# Side-chain substitutions in a minibinder for a heavy metal-responsive transcriptional regulator

The starting design is a 94-residue helical minibinder, modelled against a heavy metal-responsive transcriptional regulator from the Terrabacteria group.

Starting design: NKLVRDLIEAGRIFVAFVRYQDDDDEDDERLAREVERIVKRLARPGISDREAARLARRALRLVREHLEDDNLEEDLRNLLRDVEYTARRVIRAQ

Target: MRIGELAAQTGVSPKTIRYYEDIGLLPAPPRTPSGYREYGGDAPARLGFVRTAQAVGLTLGEIREVLAFRDCGEAPCPHVRQLIEQHAAELTERIAALTAVRAELELLAQRARTTSATAATNAVFCHIIEG

Co-folded model of the target and the binder:
Amino acid sequence: MRIGELAAQTGVSPKTIRYYEDIGLLPAPPRTPSGYREYGGDAPARLGFVRTAQAVGLTLGEIREVLAFRDCGEAPCPHVRQLIEQHAAELTERIAALTAVRAELELLAQRARTTSATAATNAVFCHIIEG
Amino acid sequence: NKLVRDLIEAGRIFVAFVRYQDDDDEDDERLAREVERIVKRLARPGISDREAARLARRALRLVREHLEDDNLEEDLRNLLRDVEYTARRVIRAQ
């Protein structure tokens, strides 16, 4: 199939398909005698996998690594599982960090509600932040 | 170091994307040049963990600032998030 058909089937623009070829996510397709790309059997499924894996949060570099395992005849699922676990661990760390910031802001907000306007402070700018 | 190699790879993929586009967005090109410089320094043999983390923090700041633009093309946004993810992993390994 030609690049326009592949784009229509997968929702991936022709420019992005050519880019994926350039970075090694897609193998270079055969060319017609007129020089047009002719994509074969697994190209739509491969693009679908790339977009689905990207939507789940895998990097394009990670996706390329997974496809390299499959292209060599190895089962990719253990590697995909490891990558998913790594991404989940990174998200857990970010959630913890954001939770800590929220807790600090809640403490500062409580300080703001309980501080009398007549209370003496040593603050140079704002006692709510400076303490 | 695989974490540093992953960041280098994500950065190279992003830089290639910007240069493959017909888009003359000056901010995208400026970021791509900054990321390319960072990646080249990260790729030098014998880079220390401290230097790698410093470069990863710089990459993370640049990418986060660019990601604040709500009008980014989806593919570009995804590649910037790849750089962010890989940079955070290099930083966390400290």
């Amino acid at each position: 199939m030609r690049i326009g058909e592949l784009a229509a089937q997968t929702g991936v623009s022709p420019k992005t398909i050519r880019y994926y070829e350039d970075i090694g996510l897609l193998p270079a397709p055969p060319r017609t005698p007129s020089g047009y790309r002719e994509y074969g059997g697994d190209a739509p499924a491969r693009l679908g996998f790339v977009r689905t894996a990207q939507a789940v949060g895998l990097t394009l570099g990670e996706i390329r690594e997974v496809l390299a395992f499959r292209d060599c005849g190895e089962a990719p699922c253990p590697h995909v599982r490891q990558l998913i676990e790594q991404h989940a661990a990174e998200l857990t760390e970010r959630i913890a960090a954001l939770t800590a910031v929220r807790a600090e802001l809640e403490l500062l907000a409580q300080r703001a509600r309980t501080t009398s306007a007549t209370a003496a402070t040593n603050a140079v700018f704002c006692h709510i932040i400076e303490g | 170091n695989k974490l540093v190699r992953d960041l280098i790879e994500a950065g190279r993929i992003f830089v290639a994307f910007v240069r493959y586009q017909d888009d003359d967005d000056e901010d995208d090109e400026r970021l791509a040049r900054e990321v390319e410089r960072i990646v080249k320094r990260l790729a030098r043999p014998g880079i220390s963990d401290r230097e790698a983390a410093r470069l990863a923090r710089r990459a993370l700041r640049l990418v986060r600032e660019h990601l604040e633009d709500d009008n980014l093309e989806e593919d570009l946004r995804n590649l910037l998030r790849d750089v962010e993810y890989t940079a955070r992993r290099v930083i966390r390994a400290q």

The binder rests on the target through two helices. Helix 1 lies along target Lys15, Arg18, Tyr19 and Asp22 and reaches Leu60, Gly61 and Arg64. Helix 4 runs from target Thr16, Arg51 and Gln54, past Thr59 and Leu60, to a charged patch around Glu90.

Every structure and every effect on binding here is a computational judgment, not a measurement. Each mutant is built on, and compared with, the best design so far, called the baseline. Substitutions always refer to the binder.

## A10Y

Carrying A10Y, the binder is predicted to bind far worse than the baseline. Binder Ala10, in helix 1, makes no steady target contact but lies near target Thr59, Gly61 and Glu62. With tyrosine there, the binder cannot be placed reliably on the target, perhaps because the ring needs more room than the site offers.

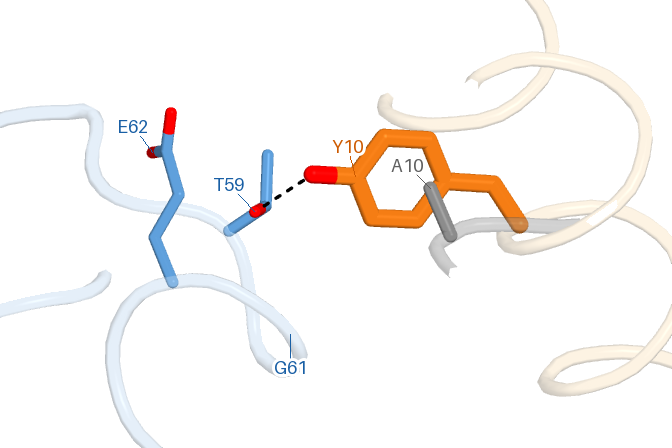
A10Y near target Thr59, Gly61 and Glu62, with the old side chain in gray, the new one in orange and target residues in blue. Throughout, dashed lines are the polar contacts of just the one model drawn; only those that persist from model to model count as bonds in the text.

## D82N

D82N is predicted to render the binder far less potent at binding the target. Binder Asp82, in helix 4, rests against target Thr59 and hydrogen-bonds to the backbone of Leu60, whereas the mutant has no dependable binding mode. Asparagine is nearly the same size, which suggests that this backbone site needs the stronger hydrogen-bond acceptor that a carboxylate provides.

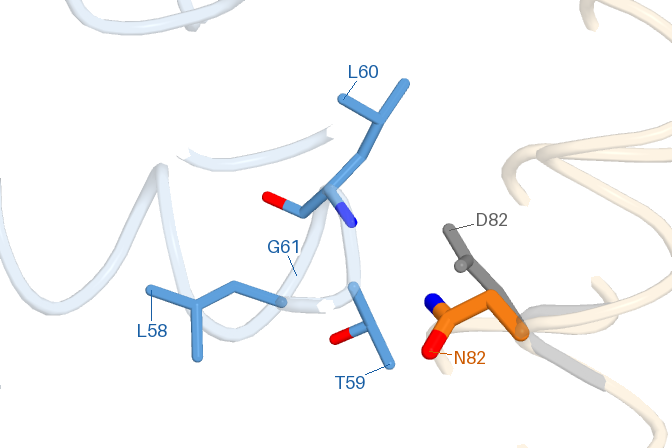
D82N, laid onto the baseline pose, beside target Leu58, Thr59, Leu60 and Gly61.

## Y20F/D82Q

The modelled grip of the Y20F/D82Q mutant loosens sharply. Binder Tyr20, in helix 1, lies against target Lys15, Arg18, Tyr19 and Asp22, and phenylalanine removes its hydroxyl. Glutamine makes binder position 82 longer and neutral. No convincing complex emerges. Loss of the carboxylate would fit the D82N result, but either substitution could contribute.

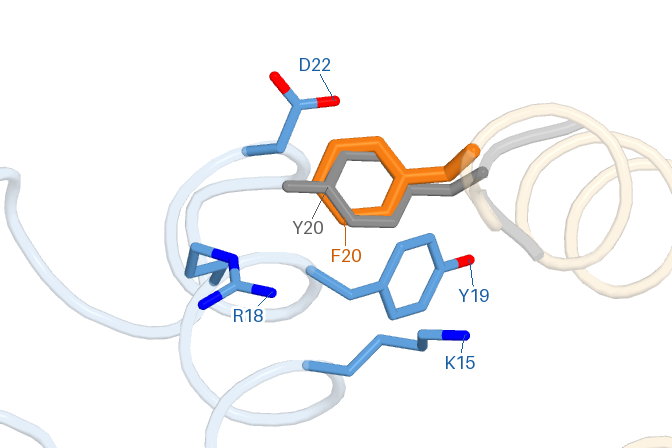
Y20F with target Lys15, Arg18, Tyr19 and Asp22.

## D22A/R88K

D22A/R88K amounts to a large predicted setback. In the baseline, binder loop residue Asp22 forms a salt bridge with target Lys15, and binder Arg88 in helix 4 forms one with target Glu90. Alanine removes the first charge, while lysine keeps the second on a shorter side chain. The mutant's placement is too uncertain to show which change matters.

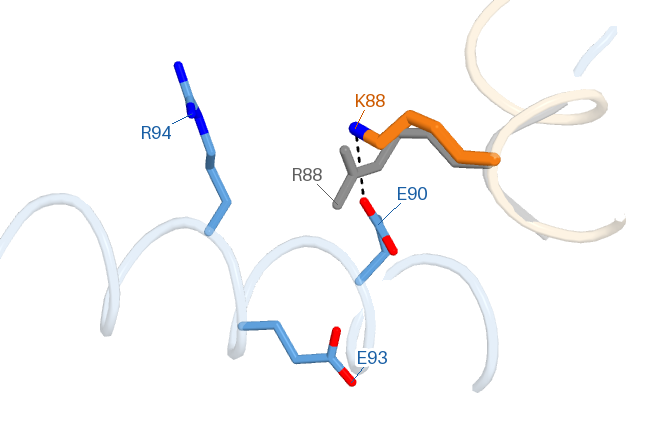
R88K with target Glu90, Glu93 and Arg94.

## F17L/R88W

With F17L/R88W, the binder is expected to bind worse than the baseline. Binder Leu17 in helix 1 still touches target Tyr19, as the phenylalanine does. Binder Trp88 stays against target Glu90 and Arg94 but cannot form arginine's salt bridge. Target Glu90 instead bonds with binder Tyr85 and Arg89, and the latter lets go of target Gln86. The cost may lie in this rearrangement, in the lost aromatic ring at position 17, or in both.

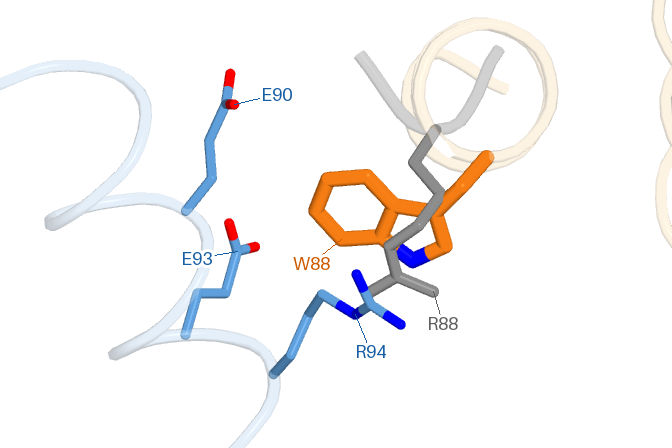
R88W with target Glu90, Glu93 and Arg94.

## A16W/Y85H

A16W/Y85H may, by prediction, leave the binder far less potent than the baseline. Binder Ala16 in helix 1 only grazes target Tyr19 and Ile23, while binder Tyr85 in helix 4 nestles against target Thr59, His87 and Glu90. The mutant finds no well-defined position. Crowding by tryptophan and poorer coverage by histidine are both plausible causes.

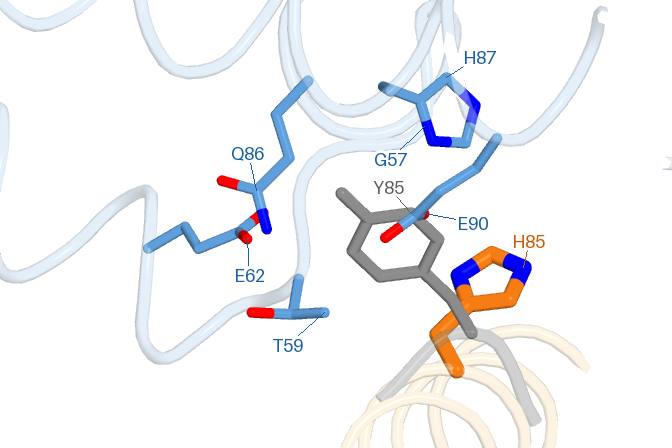
Y85H among target Thr59, Gln86, His87 and Glu90.

## Y85L

The computed grip of the Y85L mutant loosens greatly. The binder tyrosine that spans target Thr59, His87 and Glu90 is changed alone here, and that is enough to leave the complex uncertain. Leucine is hydrophobic but lacks the flat ring, reach and hydroxyl of tyrosine, so the site seems to need more than a nonpolar side chain.

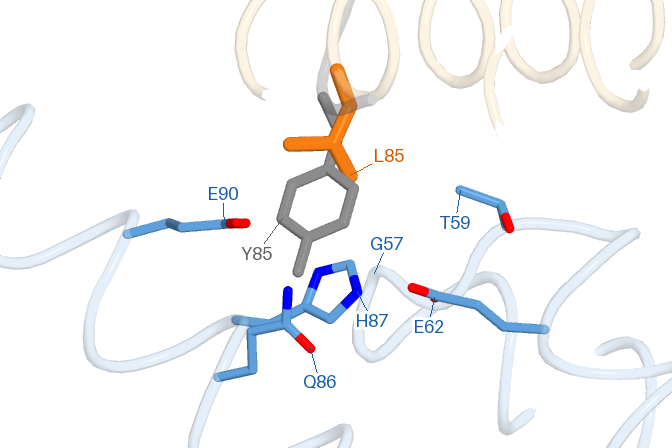
Y85L among target Thr59, Gln86, His87 and Glu90.

## A16R/D25A

The prediction for A16R/D25A is an improvement. Where alanine only brushes the target, binder Arg16 reaches target Asp22 and forms a salt bridge. Binder loop position 25 has no lasting contact before or after. The new charge pair is the likelier explanation, although the substitutions are not tested separately. The binder's own Asp22 loses its bridge to target Lys15, so that pairing appears dispensable. Both substitutions enter the baseline.

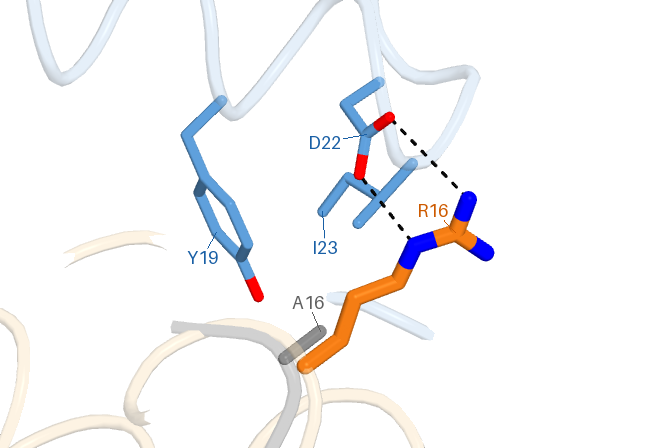
A16R with target Tyr19, Asp22 and Ile23.

## E9I/D75E

Carrying E9I/D75E, the binder is predicted to bind much like the baseline. In helix 1, binder Ile9 gives up glutamate's salt bridge with target Arg64 and hardly meets the surface. In helix 4, binder Asp75 bonds with target Thr16 and Arg51, whereas the longer Glu75 leans on Thr16 and hydrogen-bonds to target Tyr20 and Gln54. Gains may offset losses, or neither position may matter much. Neither substitution is kept.

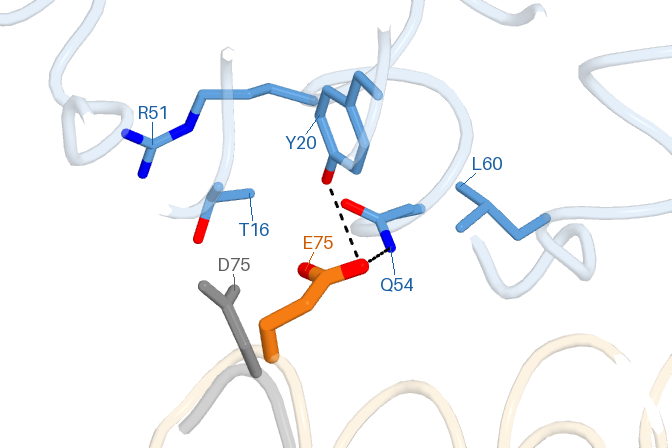
D75E with target Thr16, Tyr20, Arg51 and Gln54.

## Q21R/L79Y

Q21R/L79Y is expected to make the binder much less potent. Binder loop residue Gln21 hydrogen-bonds to target Lys15, but arginine scarcely contacts it, possibly because both are positive. In helix 4, binder Tyr79 keeps leucine's contact with target Leu60 and adds target Tyr19. The lost hydrogen bonding may be responsible, or a large polar ring may suit this nonpolar spot poorly despite the added contact.

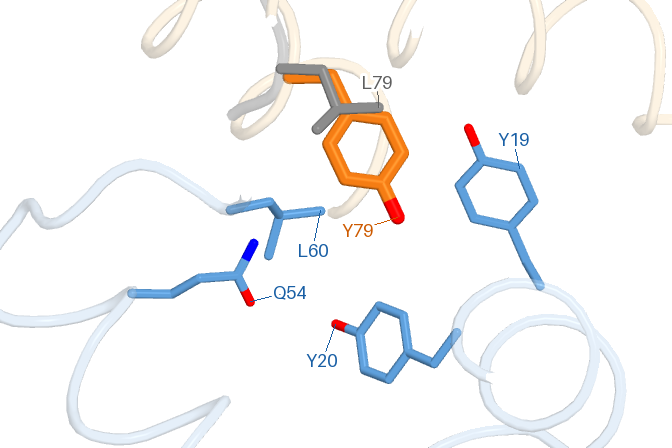
L79Y with target Tyr19, Tyr20, Gln54 and Leu60.

## F17P/Y20L

The predicted hold of the F17P/Y20L mutant weakens severely. Binder Phe17 and Tyr20 both lie against target Tyr19, and the tyrosine also covers target Arg18 and Asp22. Without these rings, no trustworthy docking is found. Proline also lacks the backbone hydrogen-bond donor that a helix needs, so it may distort binder helix 1.

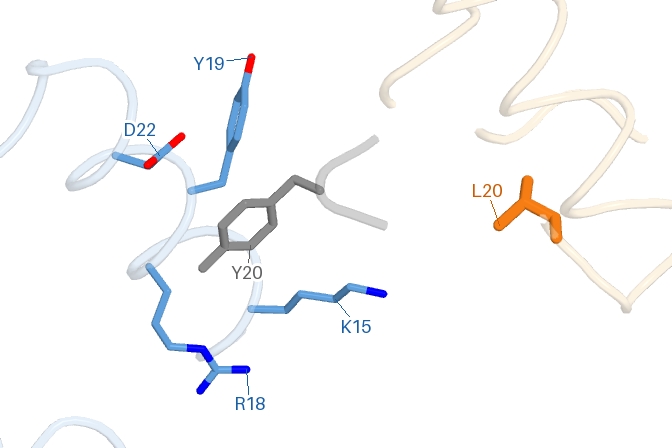
Y20L, laid onto the baseline pose, with target Lys15, Arg18, Tyr19 and Asp22.

## N78F

N78F comes out as a computed improvement. Binder position 78, in helix 4, sits against target Gln54 both before and after, so no new partner explains the gain. A phenyl ring probably covers the glutamine more broadly, and it costs less to remove from water than an amide does. N78F joins A16R/D25A in the baseline.

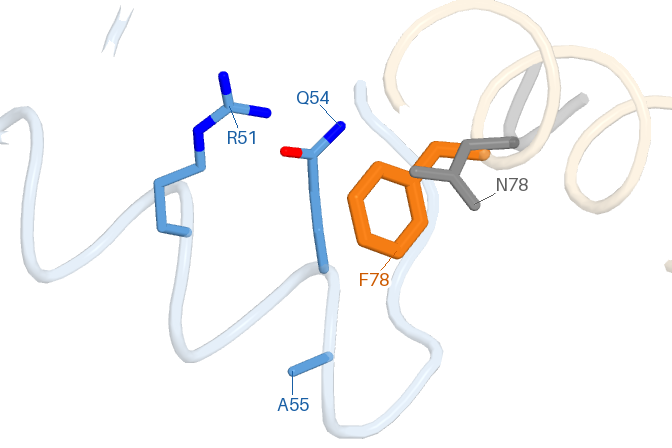
N78F with target Arg51, Gln54 and Ala55.

## A10Y/E34I

With A10Y/E34I, the binder is modelled as binding far worse than the baseline. Neither binder Ala10 nor Glu34, in helix 2, has a persistent target contact, yet the mutant lacks a reliable bound arrangement. A10Y alone does the same to the starting design, so tyrosine's bulk is the likely cause. The effect of E34I remains unknown.

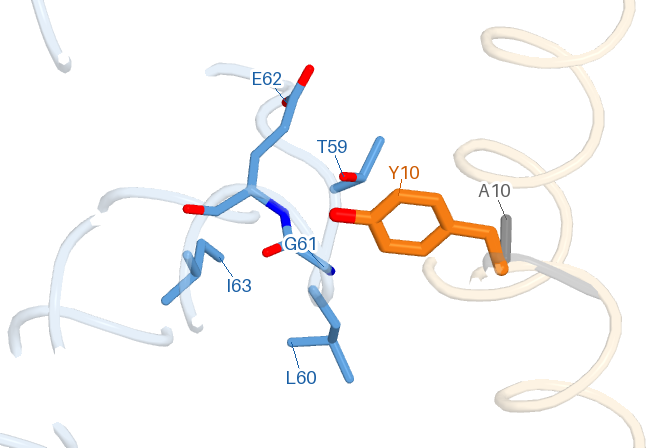
A10Y, laid onto the baseline pose, beside target Thr59 through Ile63.

## R16H/F78Q

R16H/F78Q is predicted to lower the binder's potency. Binder His16 touches target Tyr19, Asp22 and Ile23, but offers Asp22 a hydrogen bond in place of arginine's salt bridge. Binder Gln78 only skims target Gln54, where phenylalanine sits firmly. Losing the charge pair and losing the ring may both contribute, in unknown shares.

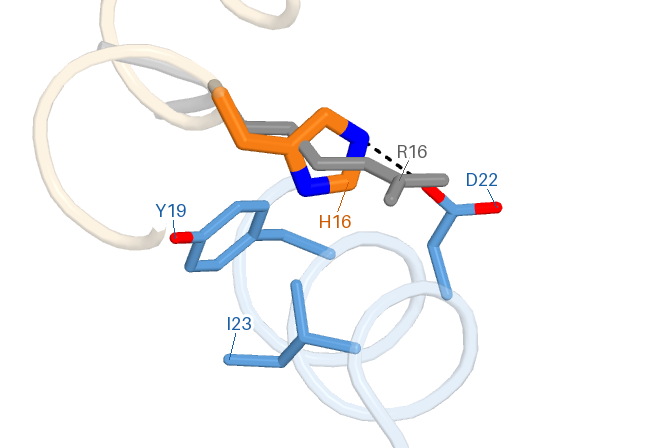
R16H with target Tyr19, Asp22 and Ile23.

## I13L/L62Y

The modelled grip of the I13L/L62Y mutant tightens. Binder Leu13, in helix 1, keeps isoleucine's backbone hydrogen bond to target Tyr19 and its contact with Leu60, and now also meets target Ile23. Binder position 62, in helix 3, has no steady target contact either way, and binder Gln21 loses a backbone hydrogen bond to target Lys15. Leucine branches farther from the backbone and may fit this hydrophobic patch better, though an indirect effect of L62Y is possible. Both substitutions are carried forward.

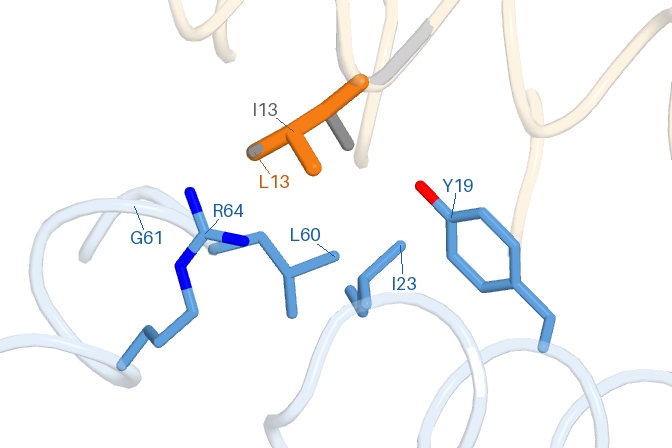
I13L with target Tyr19, Ile23 and Leu60.

## L13N/R88D

L13N/R88D is a predicted setback. Binder Asn13 retains the backbone hydrogen bond to target Tyr19 but loses the nonpolar contacts with Ile23 and Leu60. Binder Asp88 no longer engages target Glu90 or Arg94, and nearby binder Arg89 and Arg92 lose contacts too. A polar group on a hydrophobic patch and an acid near target Glu90 could each hurt. A new salt bridge from binder Lys2 to target Glu65 apparently does not compensate.

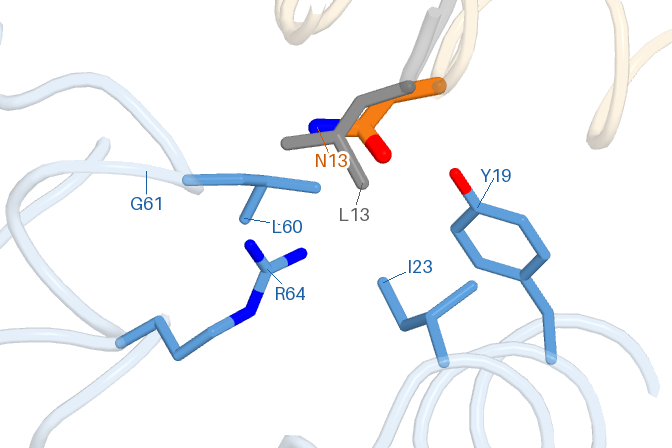
L13N with target Tyr19, Ile23 and Leu60.

## E73D

Carrying E73D, the binder is expected to bind like the baseline. This binder loop position makes no regular target contact with either acid, so shortening the side chain while keeping its charge plausibly changes little. The baseline retains Glu73.

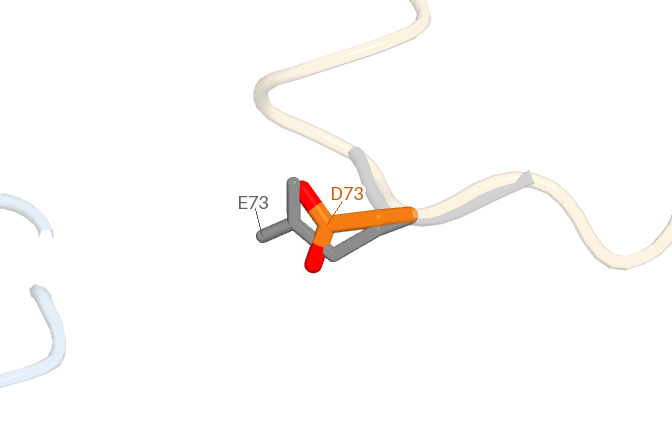
E73D, with no target residue close enough to be drawn.

## R64E/V83I

R64E/V83I is computed to leave the binder about equally potent. Binder positions 64, in helix 3, and 83, in helix 4, have no stable target contacts before or after. Binder Arg88 and Arg92 lose their salt bridges to target Glu90 and Glu93, which hints that these pairs contribute only modestly. The substitutions are not adopted.

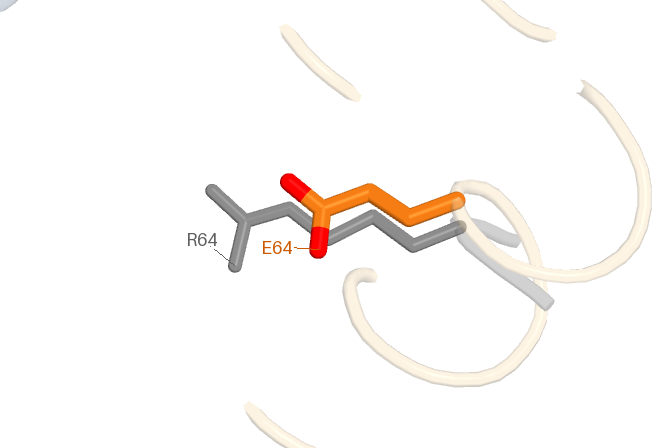
R64E in the binder, with no target residue near enough to be shown.

## The final design: I13L/A16R/D25A/L62Y/N78F

The best design overall carries I13L/A16R/D25A/L62Y/N78F. It is predicted to bind far better than the starting design, and its interface is modelled with confidence.

Final design: NKLVRDLIEAGRLFVRFVRYQDDDAEDDERLAREVERIVKRLARPGISDREAARLARRALRYVREHLEDDNLEEDLRFLLRDVEYTARRVIRAQ

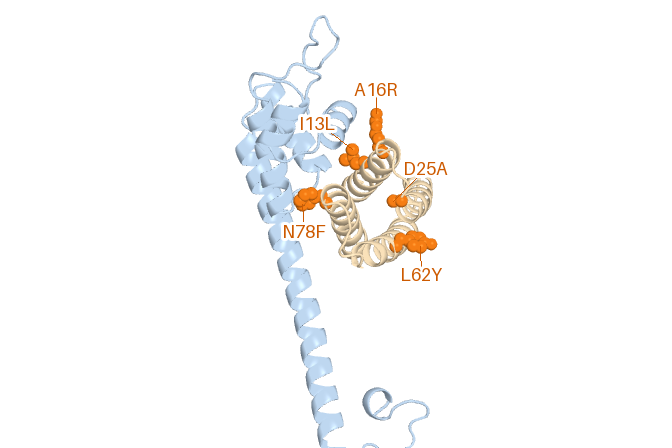
The whole final complex, with the target in pale blue, the binder in pale orange and side chains that differ from the start as orange spheres.

## What this target wants from a binder

On binder helix 1, the predictions favor leucine at 13 against target Ile23 and Leu60, arginine at 16 opposite target Asp22, and aromatic residues at 17 and 20 around target Tyr19. In the following loop, they favor neutral Gln21 beside target Lys15. All of these preferences are inferred from paired substitutions.

On binder helix 4, single substitutions give firmer evidence. The predictions favor aspartate at 82 for the backbone of target Leu60, tyrosine at 85 across target Thr59, His87 and Glu90, and phenylalanine at 78 over target Gln54. Leucine at 79 and arginine at 88 are worth keeping, since every paired mutant that replaces one fares worse, although the salt bridge from 88 does not itself seem essential.

The predictions argue against a bulky ring at binder position 10, a neutral amide at 82 and a smaller side chain at 85. Less directly, they argue against a polar residue at 13 and proline within helix 1. Binder positions 9, 64, 73, 75 and 83 tolerate the substitutions tried, with no predicted gain.